Mutating a minibinder against an MmcQ/YjbR family protein

The target is an MmcQ/YjbR family DNA-binding protein from Enterococcaceae, or possibly one domain of it. The site spans strands and loops, and mixes aromatic side chains with acidic and basic ones.

Target sequence: MKDKIQYLKEEANKWPGATVVYREDWDCDYFGIEKKCFCMLGTNKAGDWVMTVKGDPEENEVLREQYPDVVPGYYANKTHWNSFLLENSSFTEEQLATFLRTSYVLVLGKLPKKLQLKYK

The starting binder has 64 residues and meets the site with two helices: SIEEIIETIEKLRRAAEGFKEELKEVAAHPNDDDAREKFEIAFGILKFYSDKLMDRLKELIANL

Here is the predicted structure of the unmutated complex.
């Protein structure tokens, strides 16, 4: 688990404008671009590690239907956010990083155009 | 354990501080989707640690 967490953080840090910082008030690693969140990486009530990311609402529903380890976003809007349970995940590290990248791209695409071009 | 209860109290305190700041942001910018989203997240985390503390305290009292 520790290596999977480190891998996801290292991958996101490579992306233009992406930052990963621990937020004590949210008790999670906060992944952001221009102060907008694209991932929360932390633990659920059971203490299991969870990657919570944005996705397309229709795709979010499809993933939840197909995979028991994909659930509606914990502390966040259930339409736009999915939580990926990392314990016994259905996905490889590379696949998880792809979901993380998708979230980054979605949030980047909602920034003002000038900022989008800055991080192309 | 007592240490776990104290740790949960500290996390609840930090969650409440963060919630206060997000509440100020959403009040100042009621039509900002990002401010609303962060406020909802902060509320969820506040509730989580409040519930967790209550559960741990009930366990402590039951074992007195």
């Amino acid at each position: 688990m520790k290596d999977k967490i480190q891998y996801l953080k290292e991958e996101a840090n490579k992306w233009p404008g992406a930052t990963v910082v621990y937020r004590e008030d949210w008790d999670c690693d906060y992944f952001g671009i221009e102060k907008k969140c694209f991932c929360m990486l932390g633990t659920n009530k059971a203490g299991d590690w969870v990657m919570t990311v944005k996705g397309d609402p229709e795709e979010n529903e499809v993933l939840r239907e197909q995979y028991p380890d994909v659930v509606p976003g914990y502390y966040a809007n259930k339409t736009h956010w999915n939580s990926f349970l990392l314990e016994n995940s259905s996905f490889t590290e590379e696949q998880l990083a792809t979901f993380l990248r998708t979230s980054y791209v979605l949030v980047l695409g909602k920034l003002p155009k000038k900022l989008q071009l800055k991080y192309k | 354990s007592i240490e776990e209860i104290i740790e949960t109290i500290e996390k609840l305190r930090r969650a409440a501080e963060g919630f206060k700041e997000e509440l100020k942001e959403v009040a100042a910018h009621p039509n900002d989707d990002d401010a609303r989203e962060k406020f909802e997240i902060a509320f969820g985390i506040l509730k989580f640690y409040s519930d967790k503390l209550m559960d741990r305290l009930k366990e402590l009292i039951a074992n007195l």

Each trial mutates the reference, meaning the best binder so far, and is compared with it. All structures and changes in binding are predictions, not measurements.

1. What happens when Glu22Arg, Glu40Gln and Ile41Met are made together? The design ranks far lower than the start, and no reliable complex is predicted. In the reference, binder Glu22 on helix 1 forms a salt bridge with target Arg23. On helix 2, Ile41 rests against target Trp26, Met40, Tyr75 and Ala76, while binder Glu40 only grazes the site. Facing one arginine with another could cause repulsion, and methionine could disturb the packing, but the causes cannot be separated.

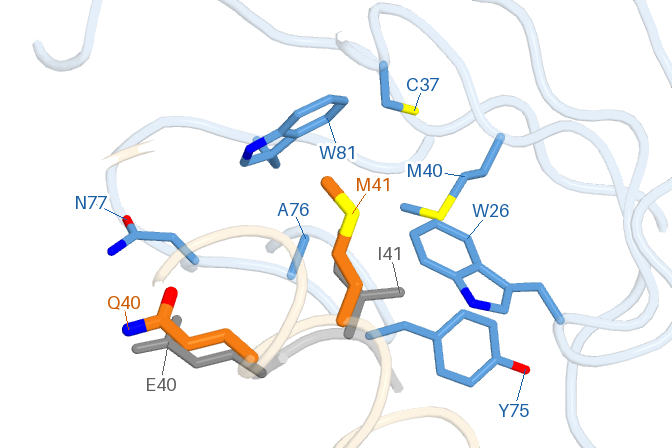
Ile41Met and Glu40Gln, with old side chains gray and new ones orange, beside target Trp26, Cys37, Met40, Tyr75, Ala76, Asn77 and Trp81 in blue. Throughout, dashed lines are the polar contacts of just the one model drawn; only those that persist from model to model count as bonds in the text.

2. How does Glu37Lys fare alone? Predicted affinity falls sharply. Binder Glu37, on helix 2, makes a salt bridge with target Lys54 and both hydrogen-bonds to and lies against target Trp81. With lysine there, the binder cannot be placed with confidence. The likely reason is that the charge reversal turns an attraction into a repulsion.

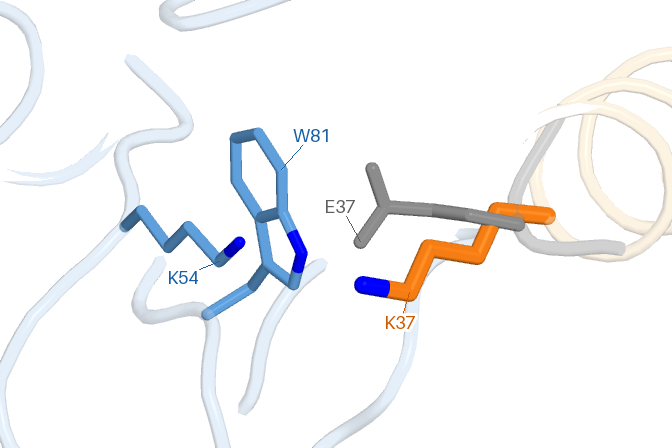
Glu37Lys with target Lys54 and Trp81.

3. What is the effect of Arg14Asn, Lys38His and Asp51Glu? The design scores above the reference and replaces it. Binder Asn14 still touches target Glu24, though without arginine's salt bridge. Binder His38 stays against target Trp26 and trades a hydrogen bond to the backbone of target Lys35 for one to Tyr30. Binder Glu51 forms a salt bridge with target Lys45, where the shorter aspartate had no steady contact. The extra reach may help, but this trial isolates none of the three.

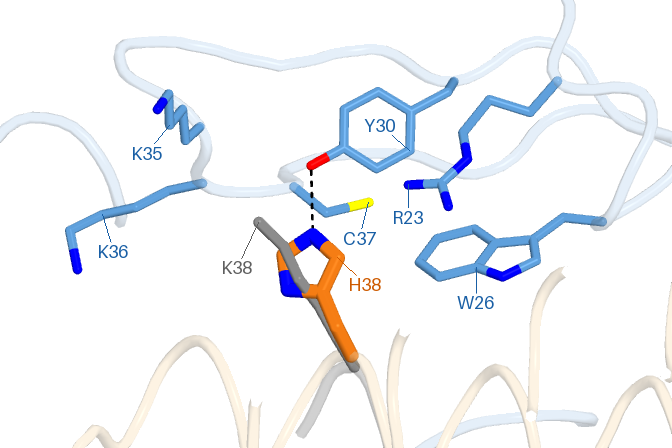
Lys38His with target Arg23, Trp26, Tyr30, Lys35, Lys36 and Cys37.

4. Where do His38Lys, Phe48Met and Lys58Glu leave the design? It ranks higher, and all three carry forward. Binder Lys38 returns to the backbone of target Lys35, and binder Asp34 eases away from target Lys36. Binder Met48 covers target Asn44, Lys45 and Tyr75, as phenylalanine did, while binder position 58 has no lasting contact before or after. Flexible methionine may fit that surface better, but the contacts do not settle the source of the gain.

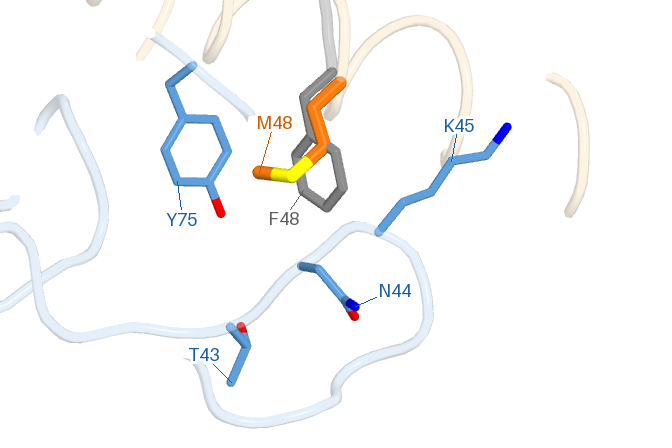
Phe48Met with target Thr43, Asn44, Lys45 and Tyr75.

5. What does Ile41Leu do? The variant is expected to be a weaker binder. Leucine keeps target Trp26, Met40 and Ala76 but exchanges Tyr75 for Cys37. Binder Glu37 also loses its packing against target Trp81, as does binder Lys38 against target Trp26, although new contacts appear elsewhere. Since the two side chains are equal in size, the branching of isoleucine probably suits this hydrophobic patch better.

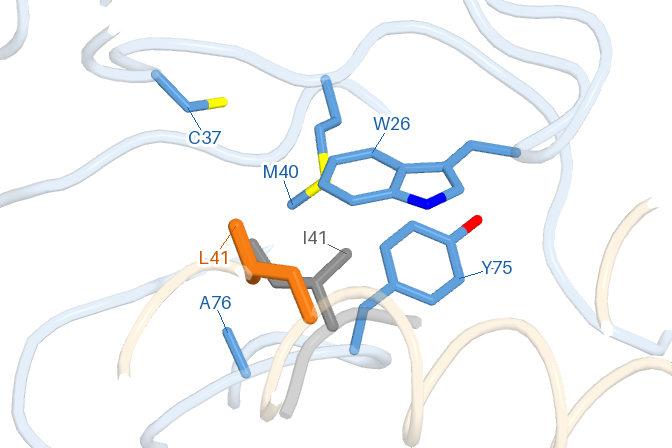
Ile41Leu with target Trp26, Cys37, Met40, Tyr75 and Ala76.

6. How do Ile45Trp, Met48Asp and Glu51Met combine? The predicted effect is strongly negative. Binder Trp45 keeps target Trp26 and Tyr75 and adds Asp27. Binder Asp48 hydrogen-bonds to target Tyr75 but no longer covers Asn44 or Lys45. The salt bridges from binder positions 51 and 55 to target Lys45 both disappear. Losing so much around that lysine is a plausible cause, though tryptophan's bulk may contribute.

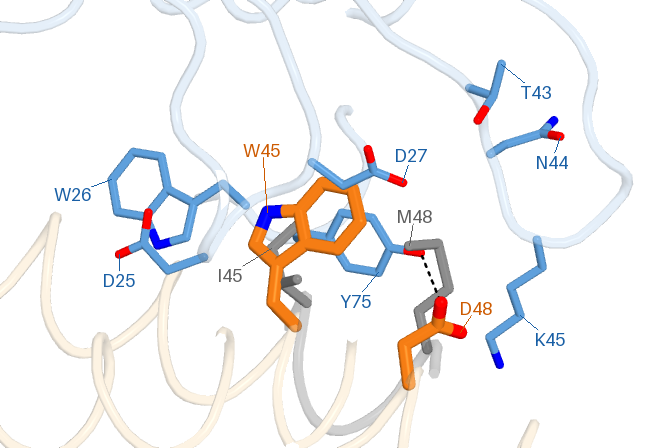
Ile45Trp and Met48Asp with target Asp25, Trp26, Asp27, Thr43, Asn44, Lys45 and Tyr75.

7. Which way does Asp34Leu move the prediction? The design scores below the reference. Binder Asp34 only brushes target Lys35 and Lys36, whereas leucine settles against both, and binder Ile41 loses contact with target Tyr75. Beside two lysines, a negative charge seems to be worth more than added hydrophobic contact.

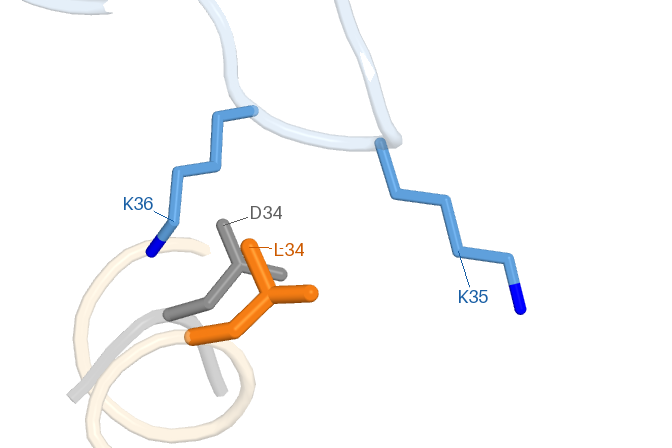
Asp34Leu with target Lys35 and Lys36.

8. What follows from Glu37Gly, Ile41Leu and Ala42Leu? The design ranks much lower, with no dependable bound structure. Glycine removes the side chain that paired with target Lys54 and leaned on Trp81, and may loosen helix 2. Ile41Leu was already unfavorable alone, and Ala42Leu adds bulk where alanine just reached target Trp26. Any of these could contribute.

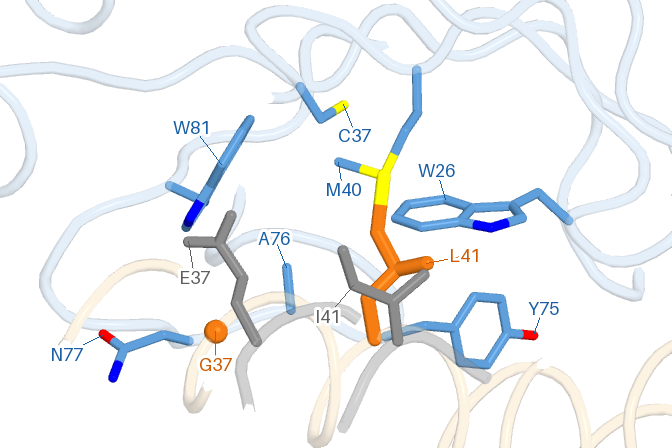
Ile41Leu and Glu37Gly with target Trp26, Cys37, Met40, Tyr75, Ala76, Asn77 and Trp81.

9. How does the design respond to Ala15Asn, Glu22Gln and Gly44His? Predicted affinity falls. Two marginal positions gain contacts: binder Asn15 hydrogen-bonds to the backbone of target Asp25, and binder His44 lies against target Tyr75. Neutral Gln22, however, gives up the binder's salt bridge to target Arg23. That loss may outweigh the additions, although it is not tested separately.

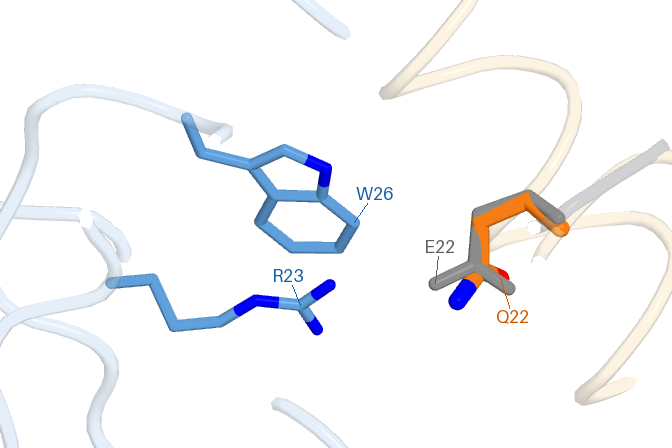
Glu22Gln with target Arg23 and Trp26.

10. What comes of Lys52Tyr? The predicted effect is negative. Tyrosine presses against target Lys45, which the original lysine hardly reached, and binder Glu51 and Asp55 both lose their salt bridges to it. The ring appears to displace charge pairs that serve the interface better than its own packing does.

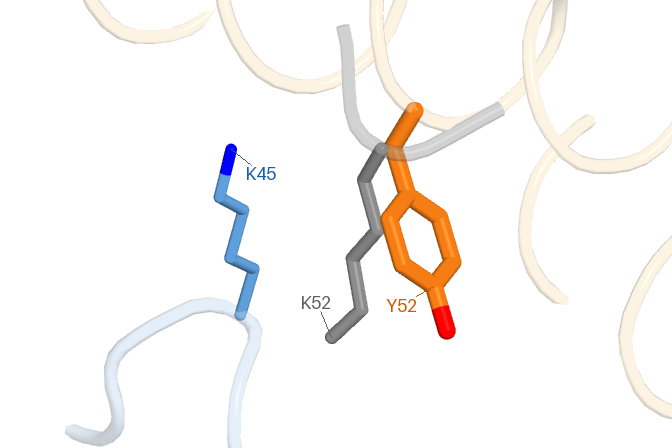
Lys52Tyr with target Lys45.

11. How do Asp34Ala, Glu40Lys and Ala42Gly compare with the reference? Together they score far below it. All three positions touch the target only lightly, before and after. Elsewhere, binder Ile41 loses target Tyr75 and Ala76, while binder Glu22 gains contact with target Trp26, suggesting a shifted binder. Removing two acids and adding a lysine may suit this lysine-rich site poorly, and glycine may destabilize the helix.

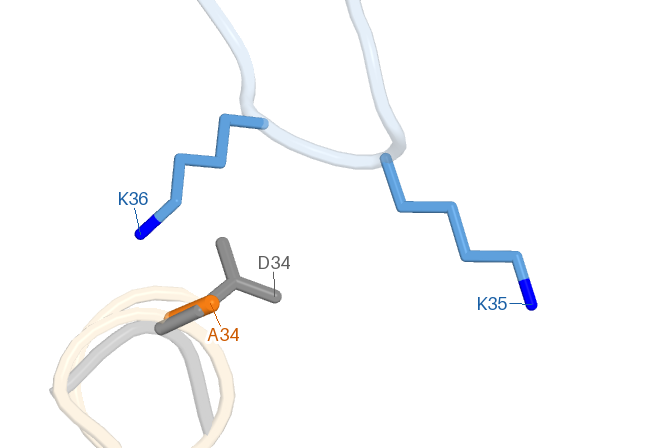
Asp34Ala with target Lys35 and Lys36.

12. What if the mutations are Asn14Trp, Lys38Leu and Ile45Leu? A much weaker binder is expected, and its placement is uncertain. In the reference, binder Asn14 touches target Glu24, binder Lys38 hydrogen-bonds to the backbone of target Lys35, and binder Ile45 meets target Trp26 and Tyr75. A leucine side chain cannot make that hydrogen bond, and the other mutations alter size or shape, but which matters most is unknown.

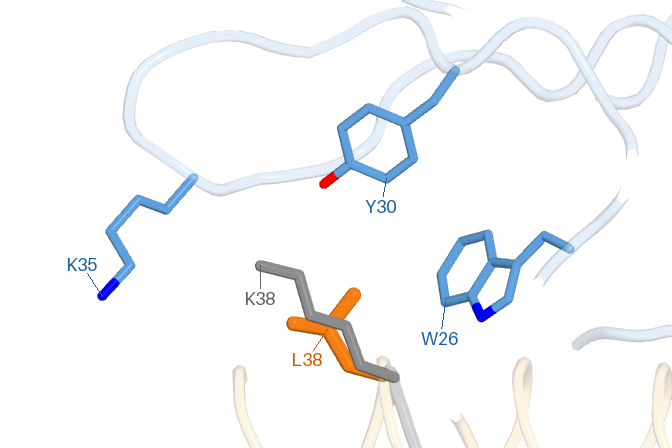
Lys38Leu with target Trp26, Tyr30 and Lys35.

13. What results from Gly18Tyr, Lys38Met and Met48Ser? Predicted affinity falls steeply, and no trustworthy complex emerges. Tyrosine adds a large ring where glycine skimmed target Asp25, methionine cannot keep lysine's hydrogen bond, and serine is probably too short to span target Asn44, Lys45 and Tyr75. Both crowding and lost contact are possible explanations.

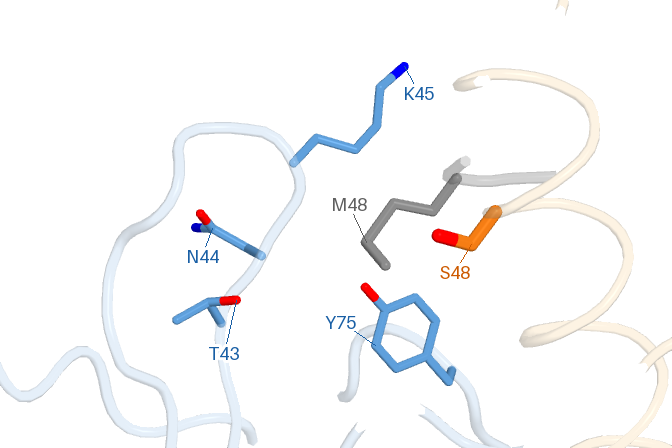
Met48Ser with target Thr43, Asn44, Lys45 and Tyr75.

14. Where does a design with Glu22Asp, Ile45Met and Met48Asn rank? It ranks far lower. Binder Asp22 keeps its charge but loses the salt bridge to target Arg23, presumably for lack of reach. Binder Met45 retains target Trp26 and Tyr75. Binder Asn48 hydrogen-bonds to target Tyr75 but leaves Asn44 and Lys45, much as aspartate did in trial 6. The repetition suggests that short polar side chains suit position 48 poorly, although none is tested alone.

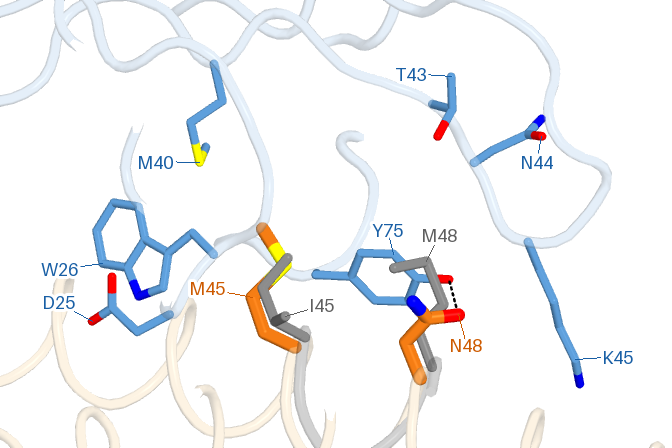
Ile45Met and Met48Asn with target Asp25, Trp26, Met40, Thr43, Asn44, Lys45 and Tyr75.

15. What does Lys38His do by itself? Predicted affinity rises, and this design becomes the reference. Histidine gives up the bond to the backbone of target Lys35, but rests against both Trp26 and Tyr30 and hydrogen-bonds to the latter. Binder Asp34 closes on target Lys36, while binder Glu37 and Ile41 lose packing with target Trp81 and Tyr75, respectively. A polar ring seems well matched to this aromatic pair. In hindsight, the gain in trial 4 probably came from Phe48Met, Lys58Glu or both.

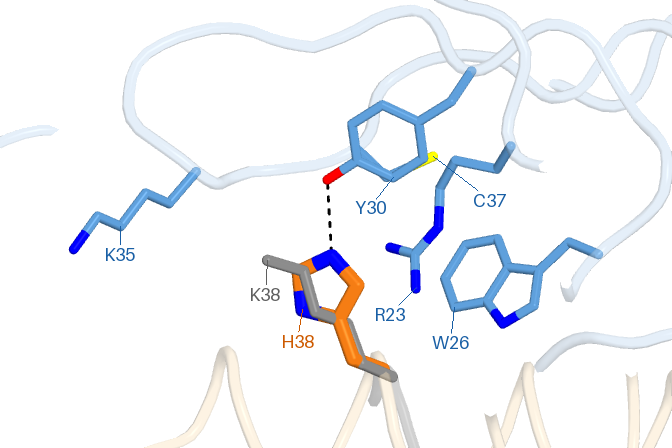
Lys38His with target Arg23, Trp26, Tyr30, Lys35 and Cys37.

16. How does Lys11Arg fare? It scores about level with the reference and is not kept. Binder Lys11, on helix 1, already forms a salt bridge with target Asp27. Arginine preserves it, adding another to target Glu24 and a hydrogen bond to target Tyr22, while binder Glu51 loses packing against target Lys45. The contacts do not explain why the extra bonds bring no clear gain.

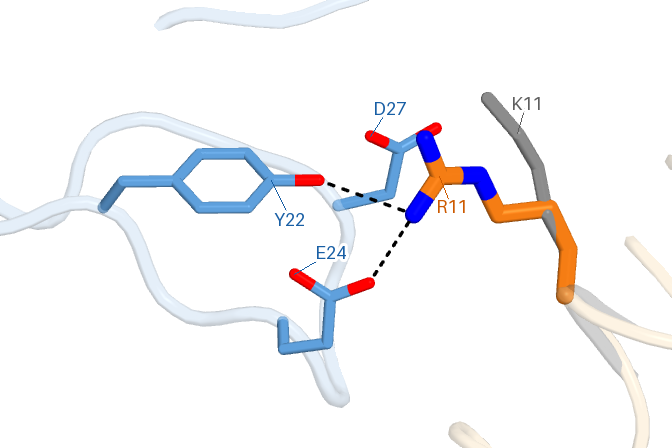
Lys11Arg with target Tyr22, Glu24 and Asp27.

The best design comes from trial 15 and ranks far higher than the start. It carries Arg14Asn, Lys38His, Phe48Met, Asp51Glu and Lys58Glu.

Final sequence: SIEEIIETIEKLRNAAEGFKEELKEVAAHPNDDDAREHFEIAFGILKMYSEKLMDRLEELIANL

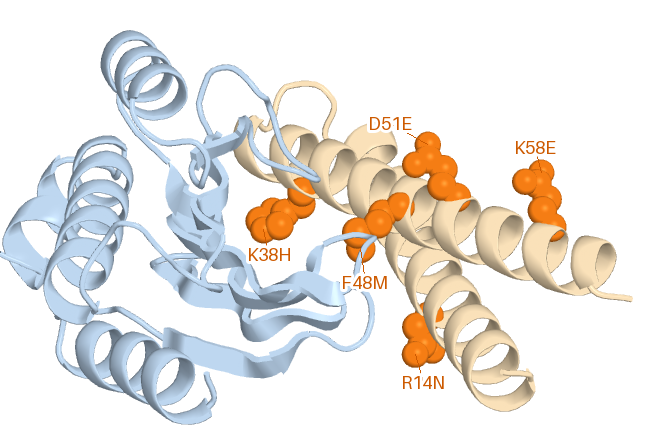
The final complex, with the target pale blue, the binder pale orange and side chains that differ from the start as orange spheres.

Against this target, the predictions favor a hydrophobic center on binder helix 2. Ile41 covers target Trp26, Met40 and Ala76, and is preferred to leucine. Binder Ile45 meets target Trp26 and Tyr75, and a long nonpolar side chain at binder position 48 spans target Asn44, Lys45 and Tyr75, though evidence for these two comes only from combined mutations. At binder position 38, histidine is favored over lysine beside target Trp26 and Tyr30.

Around that center, the predictions favor binder acids facing target bases: Glu37 with Lys54, Asp34 with Lys36, Glu51 and Asp55 with Lys45, and, less certainly, Glu22 with Arg23. Binder Lys11 and Tyr49 engage target Asp27, with arginine serving about equally at position 11. The predictions argue against removing or reversing those acids and against trading their salt bridges for extra packing. More tentatively, they also disfavor short polar residues at position 48 and new glycines in helix 2.